Researcher: The site on our target, a bacterial DUF669 domain-containing protein, mixes acidic side chains with a few greasy ones across strands, loops and helices. How does a 90-residue minibinder cover the nonpolar parts while satisfying the charges beside them?

The target sequence is MSLKDLANQTLENFNPQTDNASQQEAQGLPEGEFDVVLNSIKFHVYDSGYECIALDCEVIAGDNVGQHEFININLDPDFVAKDEKGNPYKLYEKYPNLLTTNIKYISQLAFATGVTLEEDDWEDMISLGQAFNDQEAKGSQFILEVSKSQNKAKTKTYTNYVFAKYADDPFGAGNQIEVSDEDIPF

The starting binder is SEEEREIRREMYRTLKEVRSKLQERGLEAEAQVVTNAMQYFLGIPERARRNGSYGGQSKEQLIAKLEAVLEDQGLMSEDAQRLLELARAQ

Folding the sequences together gives this model.
Amino acid sequence: MSLKDLANQTLENFNPQTDNASQQEAQGLPEGEFDVVLNSIKFHVYDSGYECIALDCEVIAGDNVGQHEFININLDPDFVAKDEKGNPYKLYEKYPNLLTTNIKYISQLAFATGVTLEEDDWEDMISLGQAFNDQEAKGSQFILEVSKSQNKAKTKTYTNYVFAKYADDPFGAGNQIEVSDEDIPF
Amino acid sequence: SEEEREIRREMYRTLKEVRSKLQERGLEAEAQVVTNAMQYFLGIPERARRNGSYGGQSKEQLIAKLEAVLEDQGLMSEDAQRLLELARAQ
Repeated sequence: MSLKDLANQTLENFNPQTDNASQQEAQGLPEGEFDVVLNSIKFHVYDSGYECIALDCEVIAGDNVGQHEFININLDPDFVAKDEKGNPYKLYEKYPNLLTTNIKYISQLAFATGVTLEEDDWEDMISLGQAFNDQEAKGSQFILEVSKSQNKAKTKTYTNYVFAKYADDPFGAGNQIEVSDEDIPF
Repeated sequence: SEEEREIRREMYRTLKEVRSKLQERGLEAEAQVVTNAMQYFLGIPERARRNGSYGGQSKEQLIAKLEAVLEDQGLMSEDAQRLLELARAQ
């Protein structure tokens, strides 16, 4: 396996601003519940060509105040990843639960920020980003729940989120979304 | 506006199709030109575009590079010509 192939596999869905590269001090939030403000939400294209809805969530209270959680949510149904041998494959055809998890994140975020998403907004990530921008989701406050899970081999750690509205409906365990090793066997 | 959304969707579809074809051909530098165009036209706020540049390149420079890639690689379809027309109008 070439360095290129290993890098492609390692960096798939990796956000260097928020994800851990090693067991050294991470740039992301620990497990827990955080009061956050949404500093920005936008359609973003990284220099690598990776496309996502990019969030900047900033903790506004408690021990982690001022710390940011940067979240990238890929919603391209035709997204092409590479396997260990460098062969391209459509990620969400093989692992559809990864896409449905990301769709649920966007739906939770819309609810938490008071955004109404119409059918046409779901056409692509550009349309979704515009809907959040047009409805001024920036500056909204909500509860961000952070949890961690691992693959079977315990060689990778995945961060999972819940975006919870402050409303009269108290947050609870039943709204958690988690990606497991069964969803990402590689 | 609704027209702006439709234009962005149209540009996005064409840009992705062209980049995919360049990547299938192993033309990574040319695919990067398309990625830079996507960043400029689709990935930054309209106000930033109007202020003249992204990554040290003007709109006109990005369009010229994109046009050259399309011509050199035989990808100047009707959709690609429409893409360039839309980009110039931004």

Modeller: It approaches mainly with its first two helices. Every structure, outcome and statement about binding here is computed rather than measured.

Researcher: What happens with Ile44Asp+Ala87Leu? Neither binder residue, one in a loop and one in helix 5, has a lasting target contact.

Modeller: This mutant is superior by the score and becomes the current lead. Asp44 forms a salt bridge with target Lys42, while Leu87 stays out of the interface. The charge pair is the likelier cause, though the replacements are not tested separately.

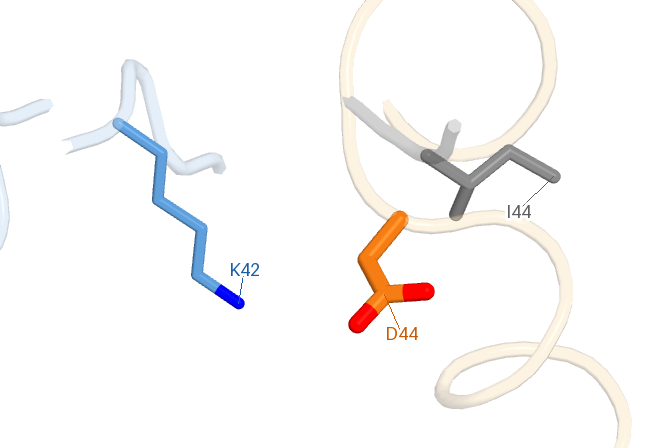
Ile44Asp near target Lys42, with the old side chain gray, the new one orange and target residues blue. Here and below, any dashes link polar atoms that lie close in one sampled model; the text counts only contacts that most of the models share.

Researcher: And Arg8Phe+Tyr12Arg, in helix 1? Arg8 grazes target Ile126 and Gln130. Tyr12 rests against target Phe43, Glu51, Asp124 and Ile126, and hydrogen-bonds to Glu51.

Modeller: Predicted affinity is far lower, and the model cannot place the binder reliably. Arginine might seem suited to those acids, but it probably cannot cover the nonpolar groups as a ring does. Phe8 may contribute too.

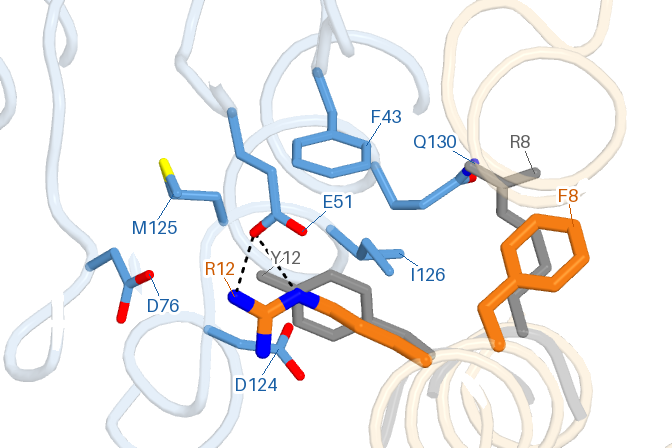
Arg8Phe+Tyr12Arg with target Phe43, Glu51, Asp124, Ile126 and Gln130.

Researcher: What about Arg5Leu+Tyr12Leu? Besides that tyrosine, it replaces Arg5, which lies against target Gln130 and pairs with Asp134.

Modeller: It is expected to be a much weaker binder. Leu5 touches target Ile126 and Gln130, and binder Arg8 settles against Ile126. Leu12 keeps only Ile126, suggesting that a shorter side chain without a hydroxyl cannot span the gap to Phe43 and Glu51.

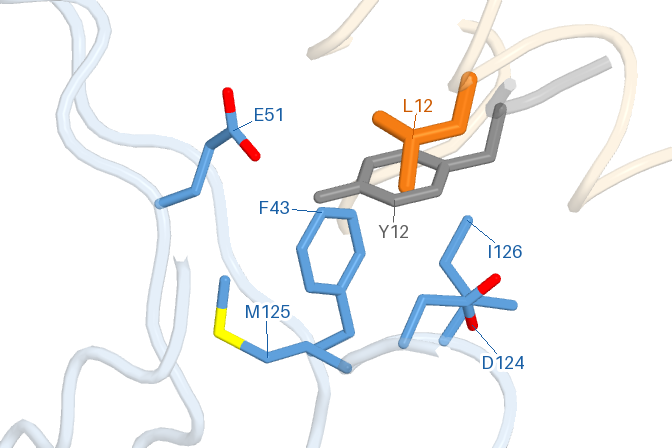
Tyr12Leu with target Phe43, Glu51, Asp124 and Ile126.

Researcher: In helix 2, Met38 leans on target Val45 and Glu51. Gln39 touches Val45 and hydrogen-bonds to its backbone and to target Asp47. How does Met38Tyr+Gln39Tyr fare?

Modeller: It is far inferior by the score, with no trustworthy binding arrangement. Adjacent rings may crowd the target strand, and glutamine's hydrogen-bonding amide is gone, but I cannot apportion the damage.

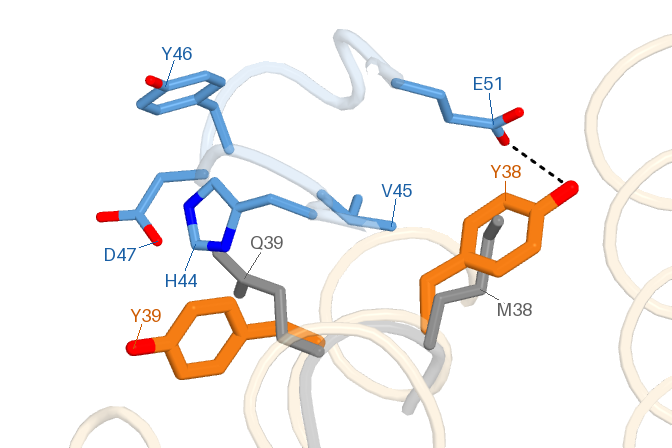
Met38Tyr+Gln39Tyr with target Val45, Asp47 and Glu51.

Researcher: Consider Arg9Leu+Arg47Tyr. Binder Arg9 hydrogen-bonds to target Ser127, and binder Arg47, in helix 3, brushes target His44.

Modeller: The pair is predicted to be harmful. Leu9 meets target Asp124 and Tyr47 lies against His44. Trading a hydrogen bond for a greasy group beside a carboxylate is plausibly a poor exchange, although either replacement could be responsible.

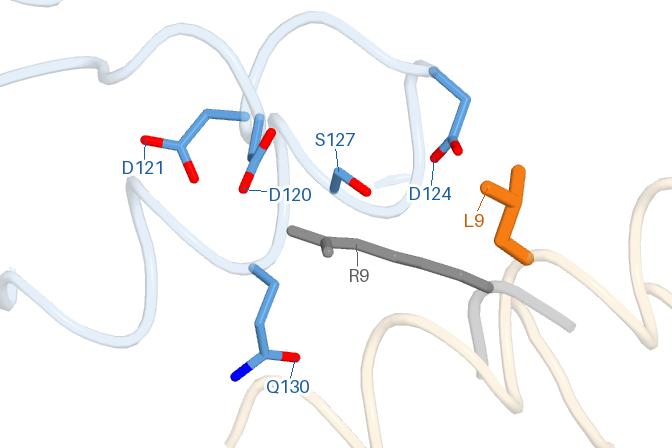
Arg9Leu with target Asp120, Asp124 and Ser127.

Researcher: What does Ser53Gly do? That binder loop residue has no persistent partner on the target.

Modeller: Predicted affinity is essentially unchanged, so the current lead stays. Glycine finds no partner either, and the serine hydroxyl seems dispensable.

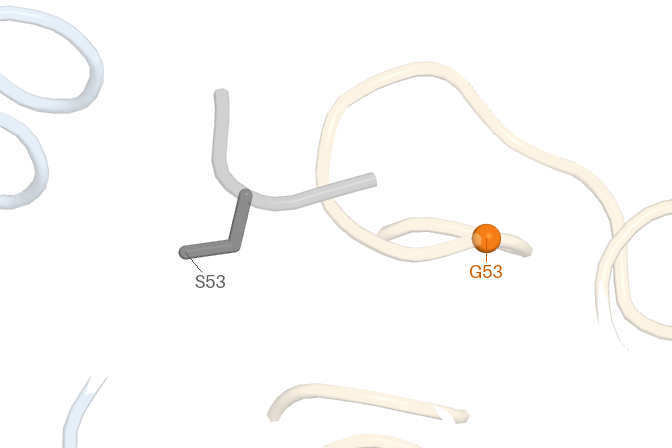
Ser53Gly, with no target residue near enough to draw.

Researcher: And Arg9Glu alone, reversing the charge on the side chain that hydrogen-bonds to target Ser127?

Modeller: The mutant is less likely to bind, by the model. Glu9 keeps that hydrogen bond but sits near target Asp124. Binder Arg8 gains contact with target Ile126, while Arg5 loses Gln130 and Asp134. Repulsion is a likely cause; taken with the leucine result, this suggests the acidic surroundings favor a positive charge.

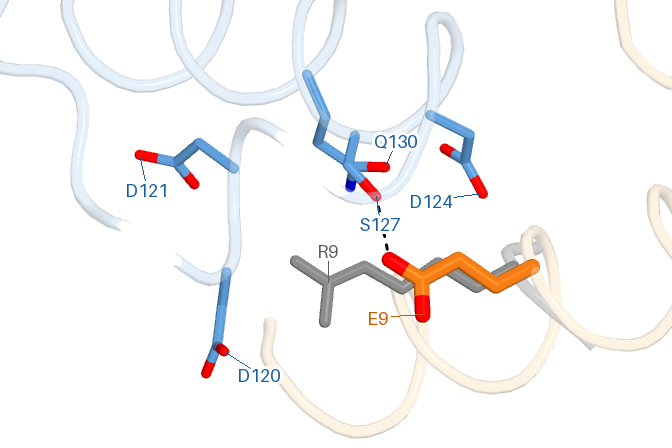
Arg9Glu with target Asp120, Asp121, Asp124 and Ser127.

Researcher: Take Tyr12Glu+Arg13Phe. Tyr12 spans target Phe43, Glu51, Asp124 and Ile126, whereas Arg13 only skims target Glu123.

Modeller: Predicted affinity drops steeply, and no dependable complex emerges. Glutamate would remove the ring and put negative charge among acids, which I suspect matters more than Phe13.

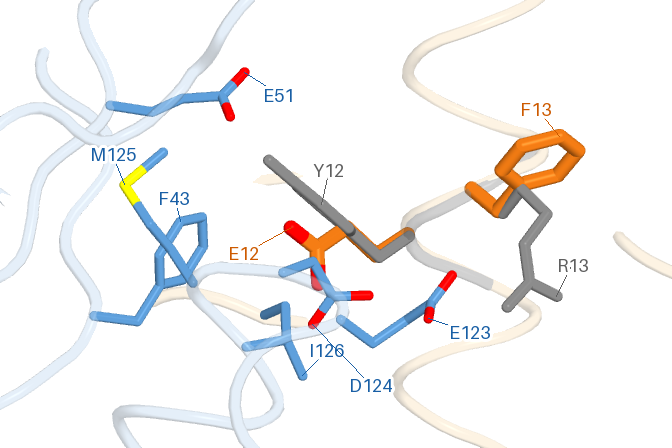
Tyr12Glu+Arg13Phe with target Phe43, Glu51, Glu123, Asp124 and Ile126.

Researcher: How about Arg8Ala+Ser53Phe? Arg8 has only glancing contact with target Ile126 and Gln130, and Ser53 has nothing steady.

Modeller: Together they are predicted to be harmless but bring no gain, and are not kept. Ala8 still grazes the same residues, and Phe53 stays clear of the target. Neither position appears to bear much load.

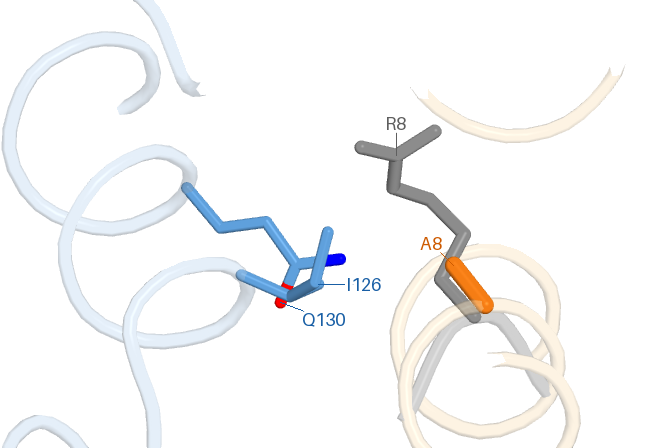
Arg8Ala with target Ile126 and Gln130.

Researcher: What of Met38Tyr+Asn51Lys? Met38 sits against target Val45 and Glu51, while binder Asn51, in a loop, makes no regular contact.

Modeller: This one is much less likely to bind, by the model, and its placement is uncertain. Tyr38 is common to this and the earlier helix 2 mutant, which suggests a rigid ring fits poorly there, without proving it.

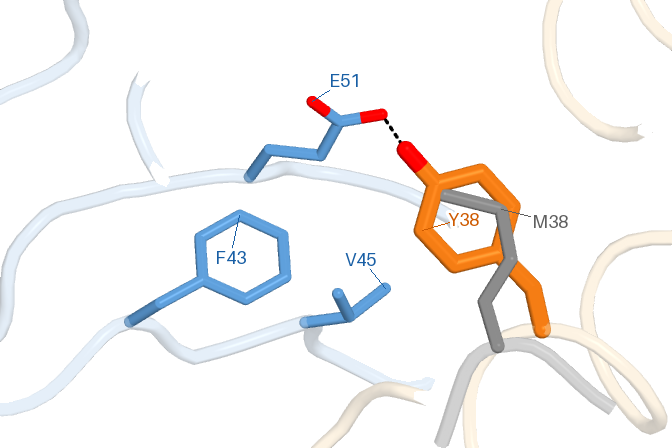
Met38Tyr with target Phe43, Val45 and Glu51.

Researcher: And Met38Leu+Asp44Phe, changing that methionine along with the aspartate paired with target Lys42?

Modeller: By the score, it is greatly inferior. Leu38 retains target Val45 but not Glu51, and binder Tyr12 stops resting on Glu51 too. Phe44 merely brushes target His44. Leucine's shorter, branched shape and the missing salt bridge could both matter.

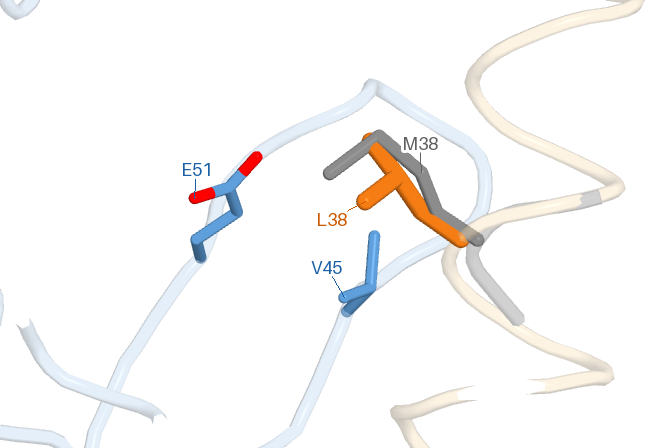
Met38Leu with target Val45 and Glu51.

Researcher: Met38Arg+Asn51Lys puts a positive charge where methionine meets target Val45 and Glu51, and another at the unengaged loop position. What is predicted?

Modeller: A far weaker binder. Arg38 does form a salt bridge with target Glu51, and binder Lys51 grazes target Asp47. However, the Val45 contact goes, binder Tyr12 and Lys16 no longer lie against Glu51, and Lys16 loses its salt bridge to it. The new charge pair seems to displace an existing network, though Lys51's share is unknown.

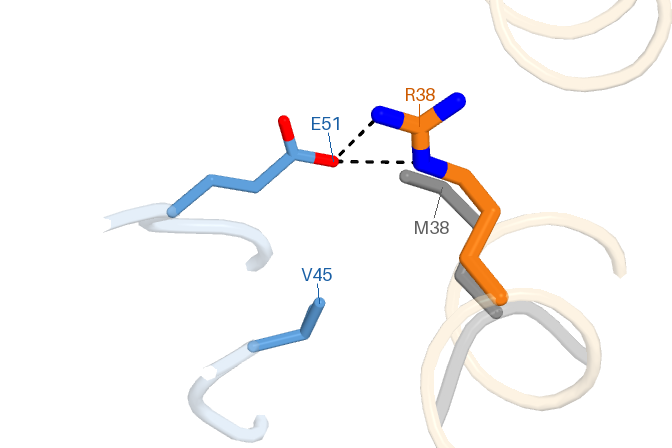
Met38Arg with target Val45 and Glu51.

Researcher: What about Gly43Asp? This binder glycine, in helix 2, makes only faint contact with target Phe43.

Modeller: Predicted affinity is higher, and the mutant becomes the current lead. Asp43 forms a salt bridge with target Lys42, lies against and hydrogen-bonds to His44, and hydrogen-bonds to the Val45 backbone. As a lone replacement it earns the credit, probably because a short carboxylate satisfies polar groups that glycine cannot reach.

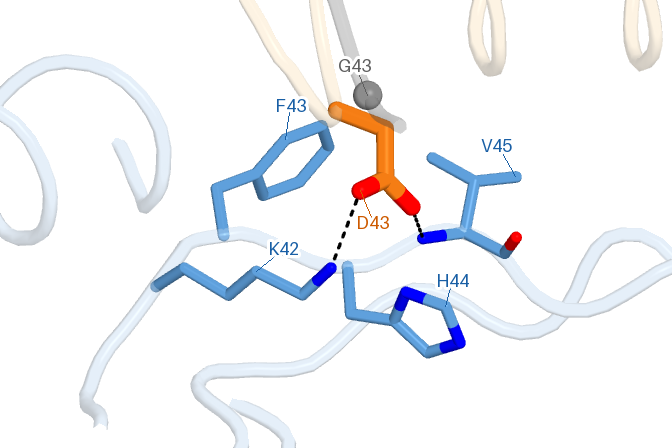
Gly43Asp with target Lys42, Phe43, His44 and Val45.

Researcher: Consider Lys16Phe+Met38Tyr. Lys16, in helix 1, lies along target Glu51 and forms salt bridges with it and Asp76. Met38 touches target Val45 and Glu51.

Modeller: The combination is predicted to be very harmful, leaving no credible docked structure. Phenylalanine cannot balance those acids, but Tyr38 also accompanies large losses elsewhere, so the lysine's own importance remains unresolved.

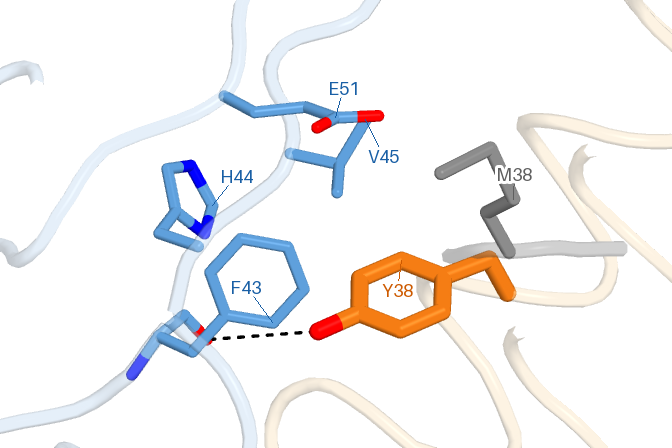
Met38Tyr with target Phe43, His44, Val45 and Glu51.

Researcher: And Tyr12Trp+Asp43Trp? Tyr12 occupies the patch around target Phe43 and Glu51, and binder Asp43 engages target Lys42, His44 and Val45.

Modeller: Binding is far less likely, by the model, which settles on no convincing orientation. Tryptophan lacks both the hydroxyl and the carboxylate, and may be too bulky at either position. Keeping position 12 aromatic does not rescue this pair.

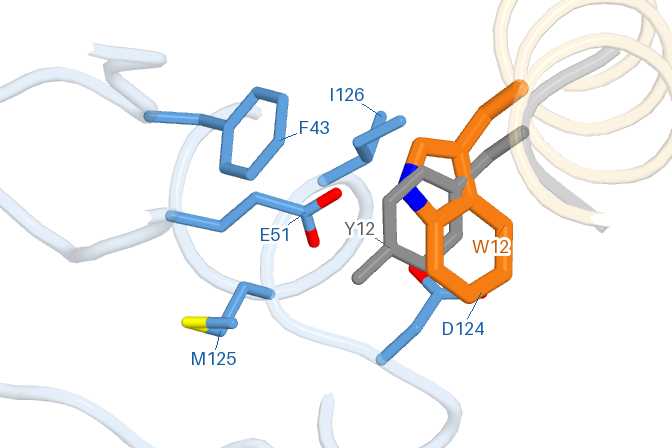
Tyr12Trp with target Phe43, Glu51, Asp124 and Ile126.

Researcher: How does Tyr12Asp+Lys16His fare? Both original residues bond to target Glu51, with the tyrosine also covering Phe43, Asp124 and Ile126, and the lysine reaching Asp76.

Modeller: Predicted affinity is much lower, and the binder shifts. Asp12 touches target Ile126 but faces the like charges of Glu51 and Asp124. His16 touches and hydrogen-bonds to Glu51 without either salt bridge, and binder Met38 loses Glu51. Added repulsion with less charge compensation probably unsettles the whole patch.

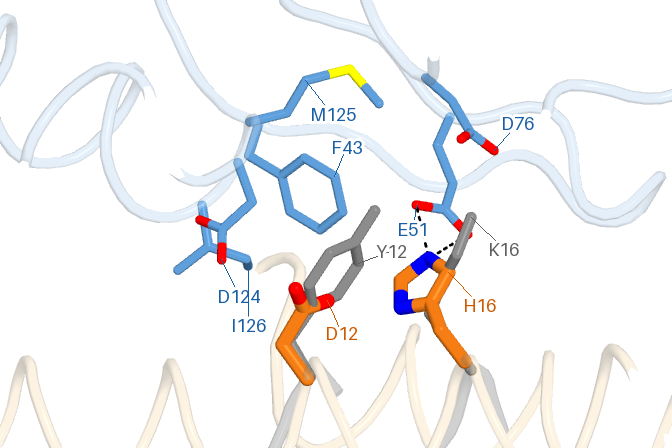
Tyr12Asp+Lys16His with target Phe43, Glu51, Asp76, Asp124 and Ile126.

Researcher: What happens with Arg5Leu+Gly55Lys? In the current lead, Arg5 pairs with target Asp121, and Gly55, in a loop, has no stable contact.

Modeller: It is expected to be a stronger binder and takes over as the current lead. Leu5 rests against target Gln130, and Lys55 forms a salt bridge with target Asp47. Recruiting that acid may help, but either replacement could drive the gain. Leu5 being acceptable here also points to Tyr12Leu as the main trouble in their earlier pairing.

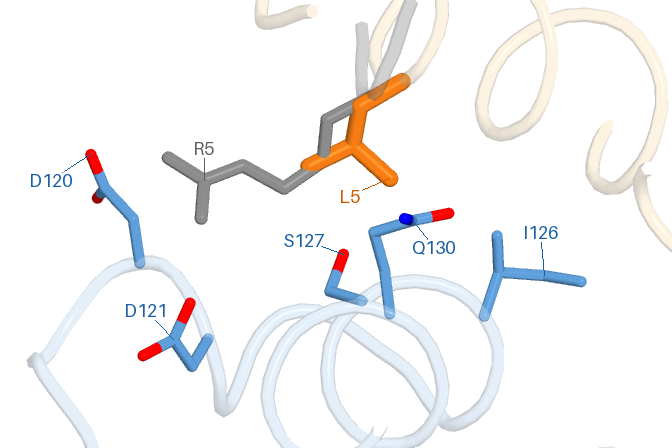
Arg5Leu with target Asp121, Ile126 and Gln130.

Researcher: And Leu5Tyr+Asp43Thr? Leu5 touches target Gln130, while binder Asp43 bonds to target Lys42, His44 and the Val45 backbone.

Modeller: That mutant is inferior by the score. Tyr5 contacts target Ile126, Ser127 and Gln130 and hydrogen-bonds to Ser127, but Thr43 merely touches His44. Binder Arg8 and Arg9 lose hydrogen bonds to target Gln130 and the Asp120 backbone, respectively, and binder Leu42 leaves Ile126. Losing the carboxylate probably outweighs the ring's new contacts, though Tyr5 may itself disturb its neighbors.

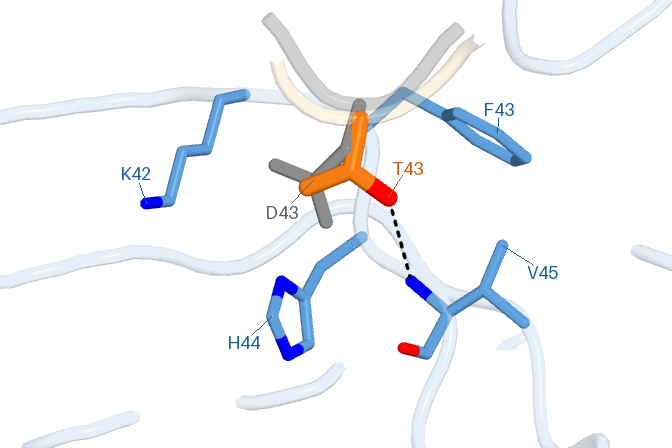
Asp43Thr with target Lys42, Phe43, His44 and Val45.

Researcher: Which design comes out best overall?

Modeller: The one carrying Arg5Leu+Gly43Asp+Ile44Asp+Gly55Lys+Ala87Leu. It is far superior to the start by the score, and its interface is confidently predicted.

Its sequence is SEEELEIRREMYRTLKEVRSKLQERGLEAEAQVVTNAMQYFLDDPERARRNGSYKGQSKEQLIAKLEAVLEDQGLMSEDAQRLLELLRAQ

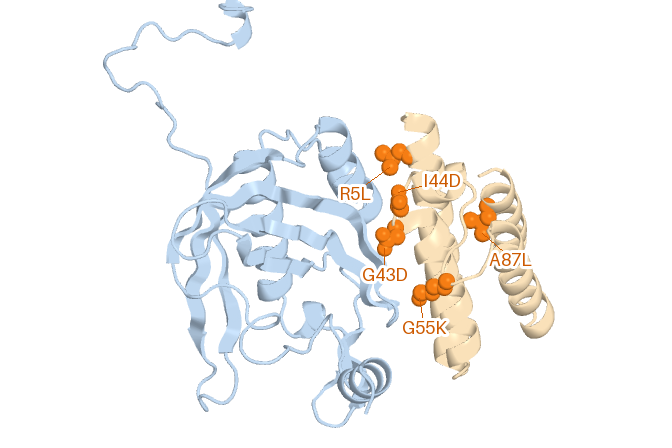
The final complex, with the target pale blue, the binder pale orange and side chains that differ from the start as orange spheres.

Researcher: So what does this target want from a binder?

Modeller: The predictions favor a preserved center with complementary charges around it. In the binder's center, Tyr12 supplies a ring for target Phe43 and Ile126 and a hydrogen bond to Glu51. Flexible, unbranched Met38 covers target Val45 and Glu51, and Leu42 adds nonpolar contact with Phe43 and Ile126. Every mutant at 12 or 38 has much lower predicted affinity, although each includes a second replacement.

Around them, the model favors positive binder residues near target acids: Lys16 and Arg19 at Glu51, Lys55 at Asp47, and Arg9 by the acidic helix. The opposite charge suits target Lys42 and His44, where a short carboxylate at binder position 43 is the best-isolated gain. Binder Gln39 provides an amide for the target's Val45 backbone and Asp47, while positions 8 and 53 appear tolerant.

The predictions argue against acids at binder positions 9 and 12, bulky rings at 38 and 43, and any new salt bridge that comes at the expense of the network around target Glu51.